# Tuning a nanobody against elongation factor Ts

The target is elongation factor Ts from the Bacteroidota/Chlorobiota group, a protein that helps EF-Tu exchange GDP for GTP during translation. The sequence used here may be a single domain of it.

Target sequence: MHPGNKLASLVGFNLSSVDNIEDIGKNIAMQIAAMNPLGLNEADITQDIIDKEVEIGKDLARQEGKPEEMLEKIAMGRLKKFFKENTLINQTYIKDSKKTVMQYLKDANTDLRIGSFKRVSLG

Starting nanobody: QVQLQESGGGLVQAGGSLRLSCAASGRTDSLKVMGWFRQAPGKEREFVAAVYLSIDYTYNADSVKGRFTISRDNAKNTVSLQMNSLKPEDTAVYYCAASRGLQVRLPSFAYWGQGTQVTVSS

This is the structural model for those sequences.
């Protein structure tokens, strides 16, 4: 959660009868507000966004003088980091840096999944 | 232009394991992603797992995480799906798929194998 900003976040789960589901929901909502994921997982990241990130990565590597044959691999490494930072389930969980959000959900219930989420800036 | 050939399907008891393999041939040098989809009778084809070929980064569907592992074999343009702790609900035709793009949604995959049957008996 970003102090000093008016943000709201909502999360929907596939299950409702999981122990402590209200607390889990609050923790995930805080994650979403603080870390601003672009999507739930890699499949949620659009082709347009992926293409732009890959081209940025190639351009940066070229400016650093990297050989043409290395540009794609370097850009793909940056894309891997992009997925980790910008997809909810792959993000490092802000309340326990030893876990990803996916690991946190699995620890609570192996069948628990996030179905959808929204992040809204108020104001 | 690109041909995909699956192998390794079959009949297995619940709790057992299978390893599927997929070899790509033809114009494969521009492929960026390979993966697996499955289709059970009466259901839509669903994503199982994918690997980004240039960096061996993998993405698994939530329904198979912890049980299935996709990997790129040392053989050129070959991927495998190790399926452990199989359940009757994993029964489906498993399709190898490939894409020249980086998105992992079903419409992004232009190349498909003919499929291999996996049947998990109780």
């Amino acid at each position: 959660m970003h102090p000093g900003n008016k943000l709201a976040s909502l999360v929907g789960f596939n299950l409702s009868s999981v122990d402590n589901i209200e607390d889990i929901g609050k923790n995930i909502a805080m994650q979403i507000a603080a870390m601003n994921p672009l999507g739930l997982n890699e499949a949620d990241i659009t082709q347009d966004i992926i293409d732009k990130e890959v081209e940025i990565g190639k351009d940066l590597a070229r400016q650093e003088g990297k050989p043409e044959e290395m540009l794609e691999k370097i850009a793909m490494g940056r894309l891997k980091k992009f997925f980790k930072e910008n997809t909810l389930i792959n993000q490092t969980y802000i309340k326990d840096s030893k876990k990803t959000v996916m690991q946190y959900l699995k620890d609570a219930n192996t069948d628990l999944r996030i179905g959808s989420f929204k992040r809204v800036s108020l104001g | 232009q690109v041909q995909l050939q699956e192998s390794g399907g079959g009949l297995v008891q619940a709790g057992g394991s299978l390893r599927l393999s997929c070899a790509a041939s033809g114009r494969t040098d521009s492929l960026k992603v390979m993966g697996w989809f499955r289709q059970a009778p009466g259901k839509e084809r669903e994503f199982v797992a994918a690997v980004y070929l240039s960096i061996d980064y993998t993405y698994n569907a939530d329904s198979v995480k912890g049980r299935f592992t996709i990997s790129r074999d040392n053989a050129k343009n070959t991927v495998s799906l190790q399926m452990n702790s199989l359940k009757p609900e994993d029964t489906a035709v498993y399709y190898c798929a490939a894409s020249r793009g980086l998105q992992v949604r079903l419409p992004s995959f232009a190349y498909w194998g003919q499929g291999t049957q996996v049947t998990v008996s109780s």

The site is mostly helical. One stretch of the target runs from N41 to I50 and includes the acidic E42 and the small A43. Another supplies E72, K80 and the hydrophobic M76 and F83. In the starting nanobody, CDR2 spans both stretches, CDR3 lies mainly along the first, and K32 of CDR1 reaches target E72. Residues are numbered sequentially along each chain, without an antibody numbering scheme.

All structures and binding effects here are computed, and none is measured in a laboratory. Each candidate is made from the best design so far and compared with it. Mutations are always in the nanobody.

1. What does Y52W, a larger aromatic ring in CDR2, do? Result: predicted binding is much stronger, and the mutation is kept. The tyrosine rests against target M76 and F83, while the tryptophan keeps F83 and trades M76 for E42. Its broader indole ring may fit the space between E42 and F83 more fully.

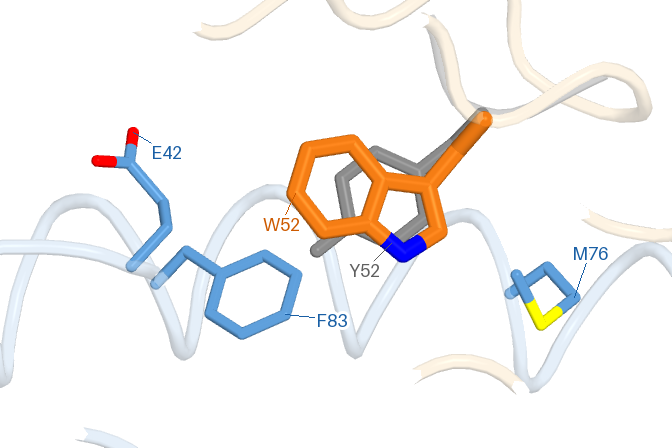
Y52W beside target E42, M76 and F83, with the old side chain in gray, the new one in orange and target residues in blue. Dashes in these pictures mark polar contacts in a single prediction; only those that persist from model to model count as bonds in the text.

2. How do I55L in CDR2 and L102V in CDR3 fare together? Result: the candidate scores far below the best design so far and is dropped. Beforehand, I55 touches target M76 and K80, and L102 touches I50 and M76. The mutant has no reliable predicted placement. Both swaps stay hydrophobic, so shape around M76 may matter, but neither can be singled out.

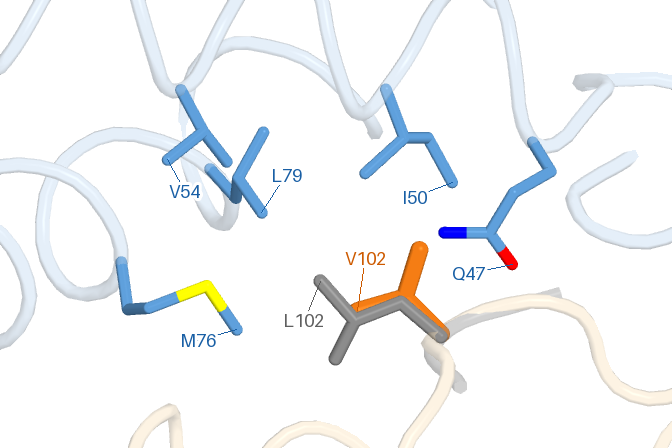
L102V near target Q47, I50, M76 and L79.

3. What happens with W52L, an aliphatic side chain in place of the indole? Result: predicted affinity decreases sharply, so W52 stays. Tryptophan lies against target E42 and F83, whereas with leucine the complex cannot be modelled with confidence. Since tyrosine also supports a defined interface, this position seems to need a broad aromatic face.

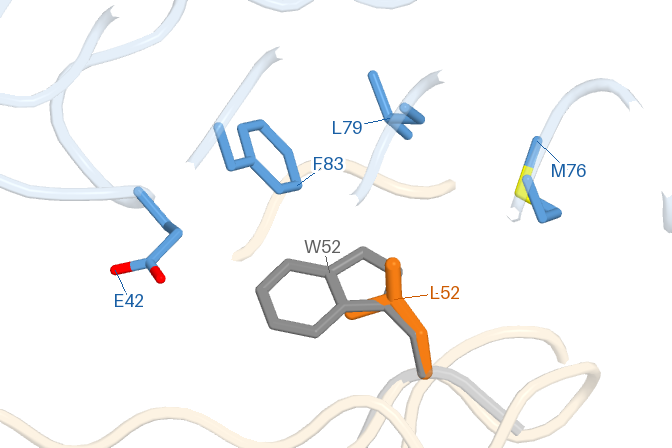
W52L with target E42, M76, L79 and F83.

4. How does Y57S, which shrinks a CDR2 side chain, affect the design? Result: it is strongly disfavored by the calculation and discarded. Y57 hydrogen bonds to target E42 and fits against E42, K80 and F83. The serine version finds no convincing binding arrangement, plausibly because it lacks both the ring and the reach to place its hydroxyl at E42.

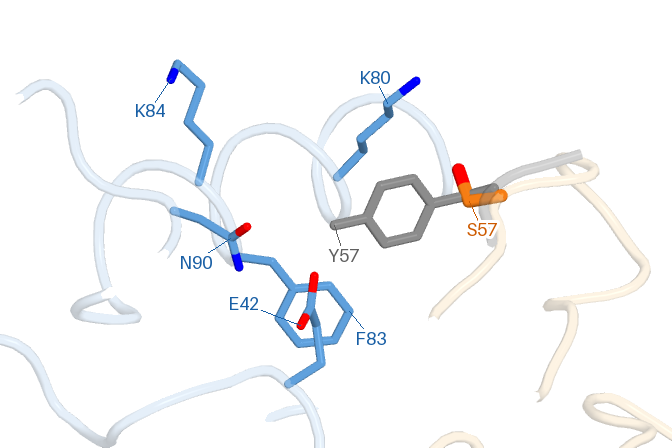
Y57S among target E42, K80, F83 and K84.

5. What about reverting with W52Y while adding Q103R in CDR3? Result: the predicted effect is strongly negative, and neither is kept. W52 contacts target E42 and F83, while Q103 lies along T46 and Q47, its backbone hydrogen bonded to Q47. The new complex is too uncertain to interpret. Undoing the earlier gain at position 52 could explain the drop, so this says little about arginine.

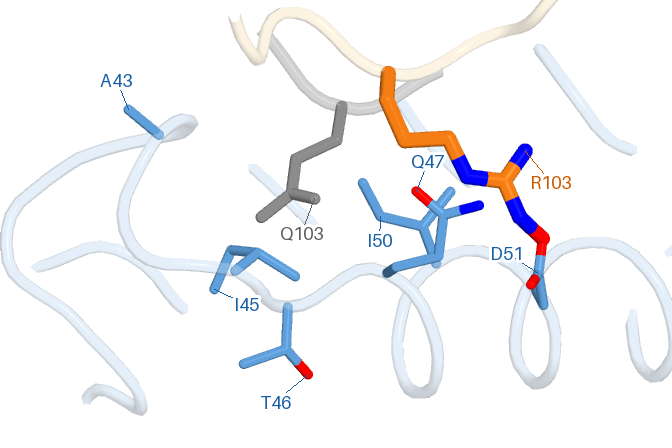
Q103R beside target I45, T46, Q47 and I50.

6. What follows from Y57N, an amide in place of the phenol? Result: predicted binding is much weaker, and tyrosine remains. No dependable pose emerges. Asparagine can form hydrogen bonds, but it is probably too short to bond with target E42 while also covering K80 and F83, as tyrosine does.

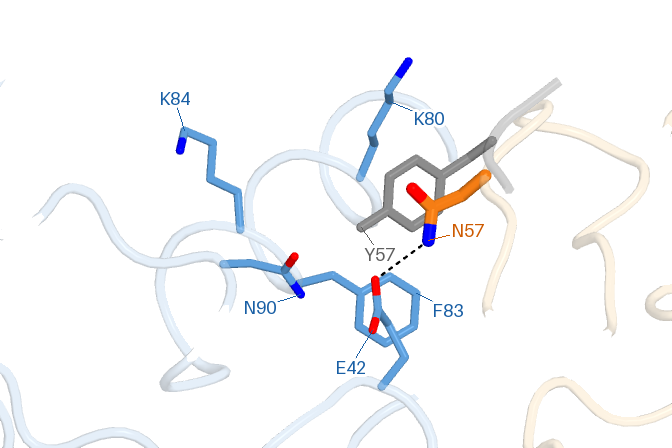
Y57N with target E42, K80, F83 and K84.

7. How does the small, polar replacement L102S play out in CDR3? Result: predicted affinity is essentially unchanged, and L102 is retained. Leucine touches target I50 and M76. Serine keeps I50, loses M76 and bonds to Q47 through its backbone, while the neighboring binder Q103 gains a hydrogen bond to the Q47 backbone. These polar contacts may offset the lost hydrophobic packing.

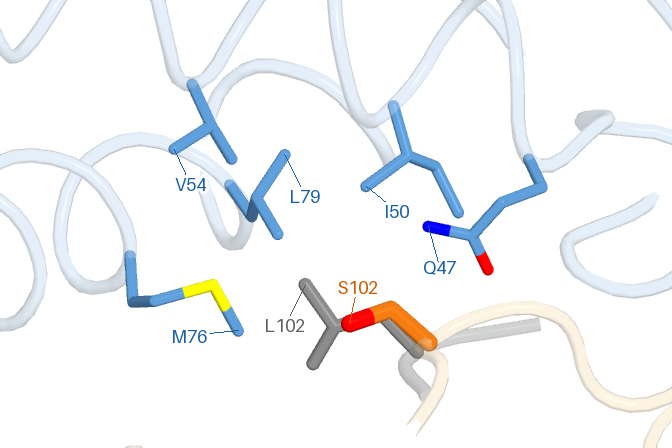
L102S near target Q47, I50 and M76.

8. What if two CDR2 tyrosines change at once, as Y57H and Y59S? Result: the pair scores below the best design so far and is set aside. Histidine preserves the hydrogen bond to target E42 and the packing with E42, K80 and F83. At position 59, serine gives up N41 and A43, touching and bonding to E42 instead, and binder V104 also gains contact with E42. Reduced coverage at 59 is a plausible cost, although the histidine may contribute.

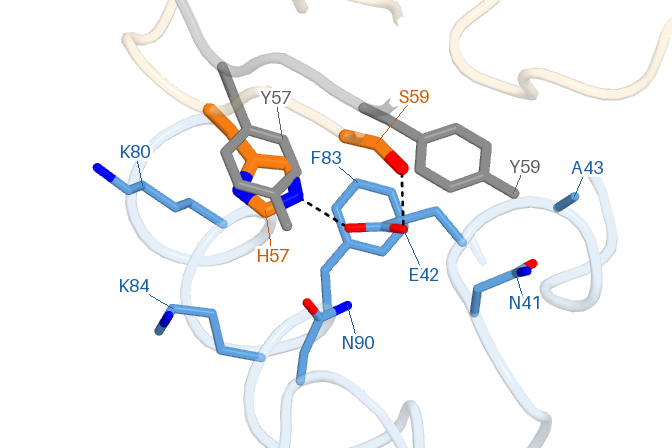
Y57H and Y59S with target N41, E42, A43, K80 and F83.

9. What is the effect of Y57D, which puts a negative charge in CDR2? Result: predicted affinity decreases steeply, and the mutation is rejected. The nanobody can no longer be placed with confidence. Aspartate removes the ring that meets target K80 and F83, and it may repel E42, although the neutral serine and asparagine results suggest that losing the ring is enough.

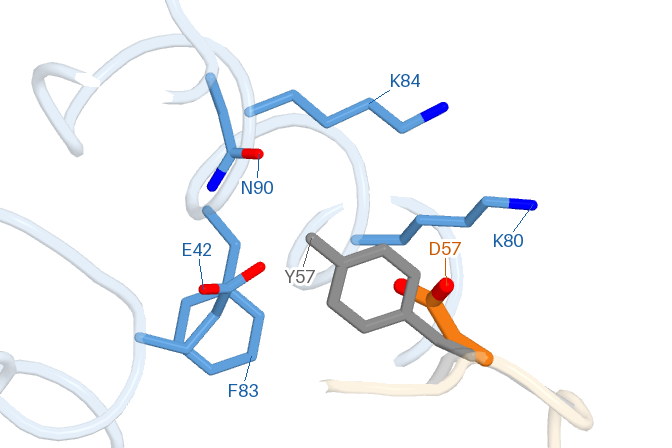
Y57D laid onto the earlier design's pose, near target E42, K80 and F83.

10. How does K32Y in CDR1 combine with I55T in CDR2? Result: the calculation strongly disfavors the pair, so both are dropped. There is no trustworthy pose to inspect. Tyrosine cannot reproduce the salt bridge from K32 to target E72, and threonine offers M76 and K80 less hydrophobic surface than isoleucine, but their effects cannot be separated.

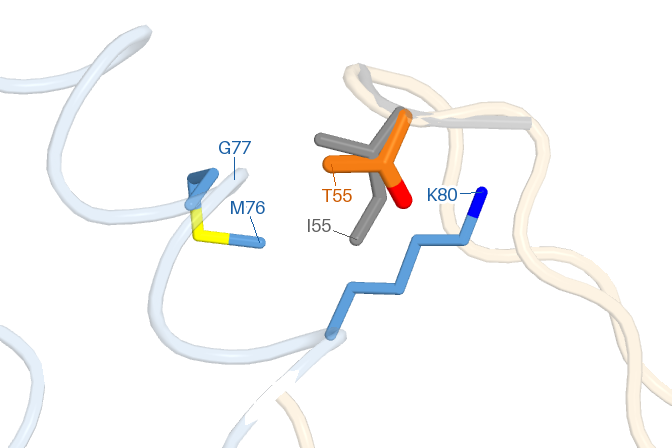
I55T laid onto the earlier design's pose, beside target M76, G77 and K80.

11. What does W52Y do alongside V104I in CDR3? Result: predicted binding is far weaker, and W52 and V104 stay. Tyrosine returns to target M76 and F83, leaving E42. Isoleucine adds E42 to valine's contact with A43, while binder Y59 loses A43. The reversion may account for the decline, though isoleucine could also be crowding Y59.

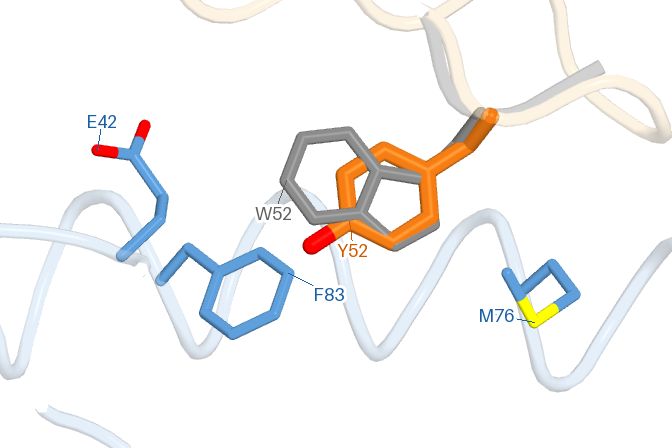
W52Y beside target E42, M76 and F83.

12. What comes of S54D in CDR2 with G101W in CDR3? Result: predicted affinity increases, and both are carried forward. Position 54 only grazes target M76 before and after. Glycine has no consistent target contact, whereas tryptophan rests on Q47. Binder Q103 also gains a hydrogen bond to the Q47 backbone, and binder R105 stops packing against A43. A closer fit around Q47 may help, but neither mutation is tested alone.

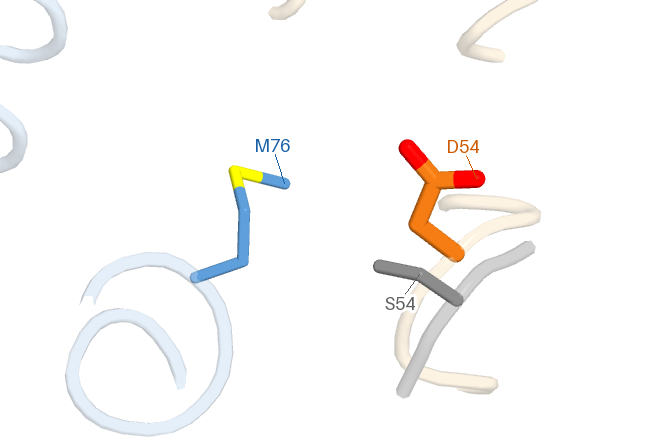
S54D next to target M76.

13. How does the design respond to Y59F in CDR2 and W101K in CDR3? Result: the predicted effect is positive, making this the best design so far. Phenylalanine loses the hydrogen bond to target N41 but still covers N41, E42 and A43. Lysine only brushes Q47, where tryptophan packs. The hydroxyl at 59 and the indole at 101 appear dispensable, but these contacts do not explain the gain.

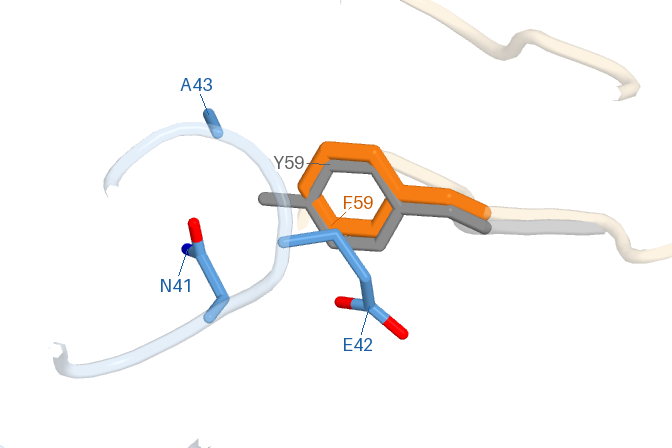
Y59F over target N41, E42 and A43.

14. What about Y57V, a compact hydrophobic side chain? Result: it scores far below the best design so far, which keeps Y57. Here tyrosine bonds to target E42 and lies against E42, K80, F83 and K84, while valine reaches only K80. Binder I55 also loses its backbone hydrogen bond to K80, although binder D54 settles against M76. Hydrophobicity alone apparently cannot replace the long, polar-tipped ring.

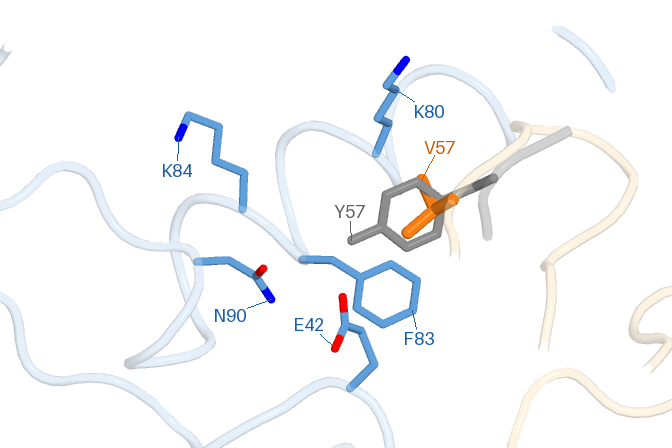
Y57V among target E42, K80, F83 and K84.

15. What happens when I55W and F59G redistribute bulk within CDR2? Result: the predicted effect is strongly negative, and the candidate is dropped. Tryptophan adds target L79 to M76 and K80 but loses the backbone bond to K80. Glycine leaves N41 and A43 and hardly reaches E42. The salt bridge from binder K32 to E72 disappears, and the framework shifts: F47 meets target A43, D62 moves from target R113 to L40, and S63 takes up R113. This suggests that the whole nanobody tilts, through either mutation or both.

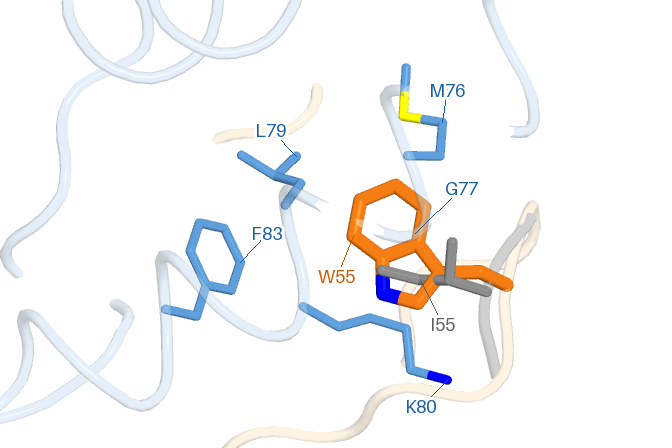
I55W near target M76, L79, K80 and F83.

16. How do K32R in CDR1 and V104W in CDR3 perform? Result: predicted binding is much weaker, so neither is adopted. No credible docked arrangement is found. Arginine could in principle preserve lysine's salt bridge with target E72, which makes a bulky tryptophan in valine's place against A43 the likelier, though unproven, cause.

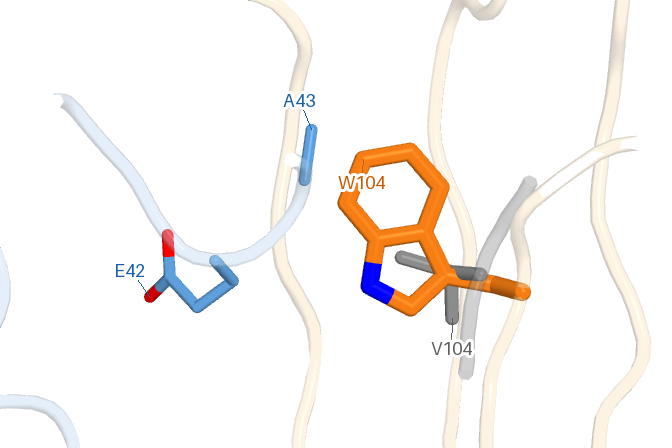
V104W beside target E42 and A43.

17. What changes with K32H in CDR1 and Q103D in CDR3? Result: the candidate scores about level with the best design so far, which stays in place. Histidine loses the salt bridge to target E72 and just skims M76. Aspartate keeps glutamine's packing with T46 and Q47 and its backbone-mediated hydrogen bonds with Q47. Binder D54, I55 and R105 gain contacts with target M76, L79 and T46, respectively. The salt bridge either contributes little or is compensated.

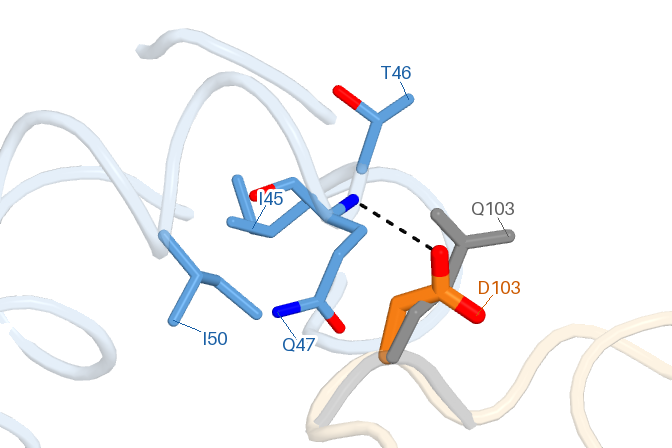
Q103D with target I45, T46, Q47 and I50.

18. Where do F59N in CDR2 and V104L in CDR3 lead? Result: predicted affinity decreases greatly, and both are discarded. Asparagine retains only target E42 from the N41, E42 and A43 surface under phenylalanine. Leucine keeps valine's contact with A43 and adds E42. Losing the ring fits the other declines with small residues at 59, but extra bulk at 104 could also be responsible.

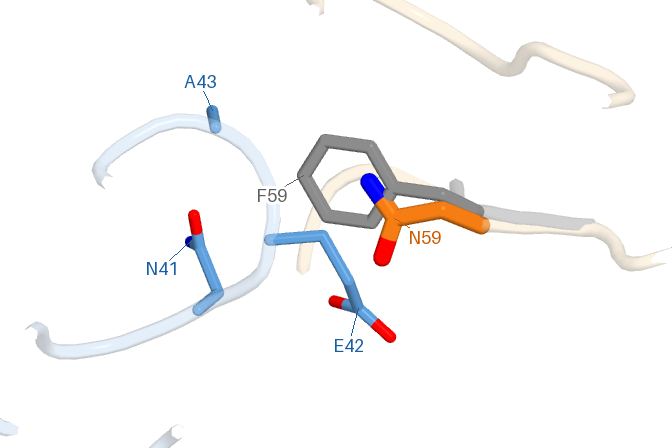
F59N over target N41, E42 and A43.

The best design overall is candidate 13, which carries Y52W, S54D, Y59F and G101K relative to the start. It scores far above the starting nanobody, and its interface is predicted with confidence.

Final sequence: QVQLQESGGGLVQAGGSLRLSCAASGRTDSLKVMGWFRQAPGKEREFVAAVWLDIDYTFNADSVKGRFTISRDNAKNTVSLQMNSLKPEDTAVYYCAASRKLQVRLPSFAYWGQGTQVTVSS

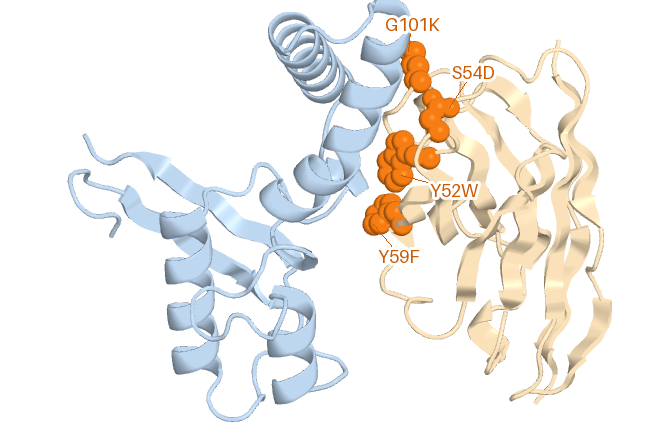
The final complex, with the target in pale blue, the nanobody in pale orange and side chains that differ from the start as orange spheres.

For this target, the predictions favor an aromatic CDR2 gathered around target E42 and F83. The clearest evidence is at binder positions 52 and 57. Tryptophan is preferred at 52, well ahead of tyrosine or leucine. At 57, tyrosine bonds to E42 while covering K80, F83 and K84, and serine, asparagine, aspartate and valine are all strongly disfavored. Paired mutations suggest that 59 also wants a ring over target N41, E42 and A43, with no need for a hydroxyl.

Around that core, the predictions favor keeping binder I55 against target M76 and K80, and the compact V104 against A43, although every replacement at these positions comes with a second mutation. CDR3 holds target Q47 partly through backbone hydrogen bonds, which may explain why serine at 102 and aspartate at 103 are tolerated. Binder D54 and K101 belong to favored pairs but have no clear contact role, and the K32 salt bridge appears replaceable. The changes to avoid, by these calculations, are removing the rings at 52, 57 or 59 and, less certainly, reshaping 55 or enlarging 104.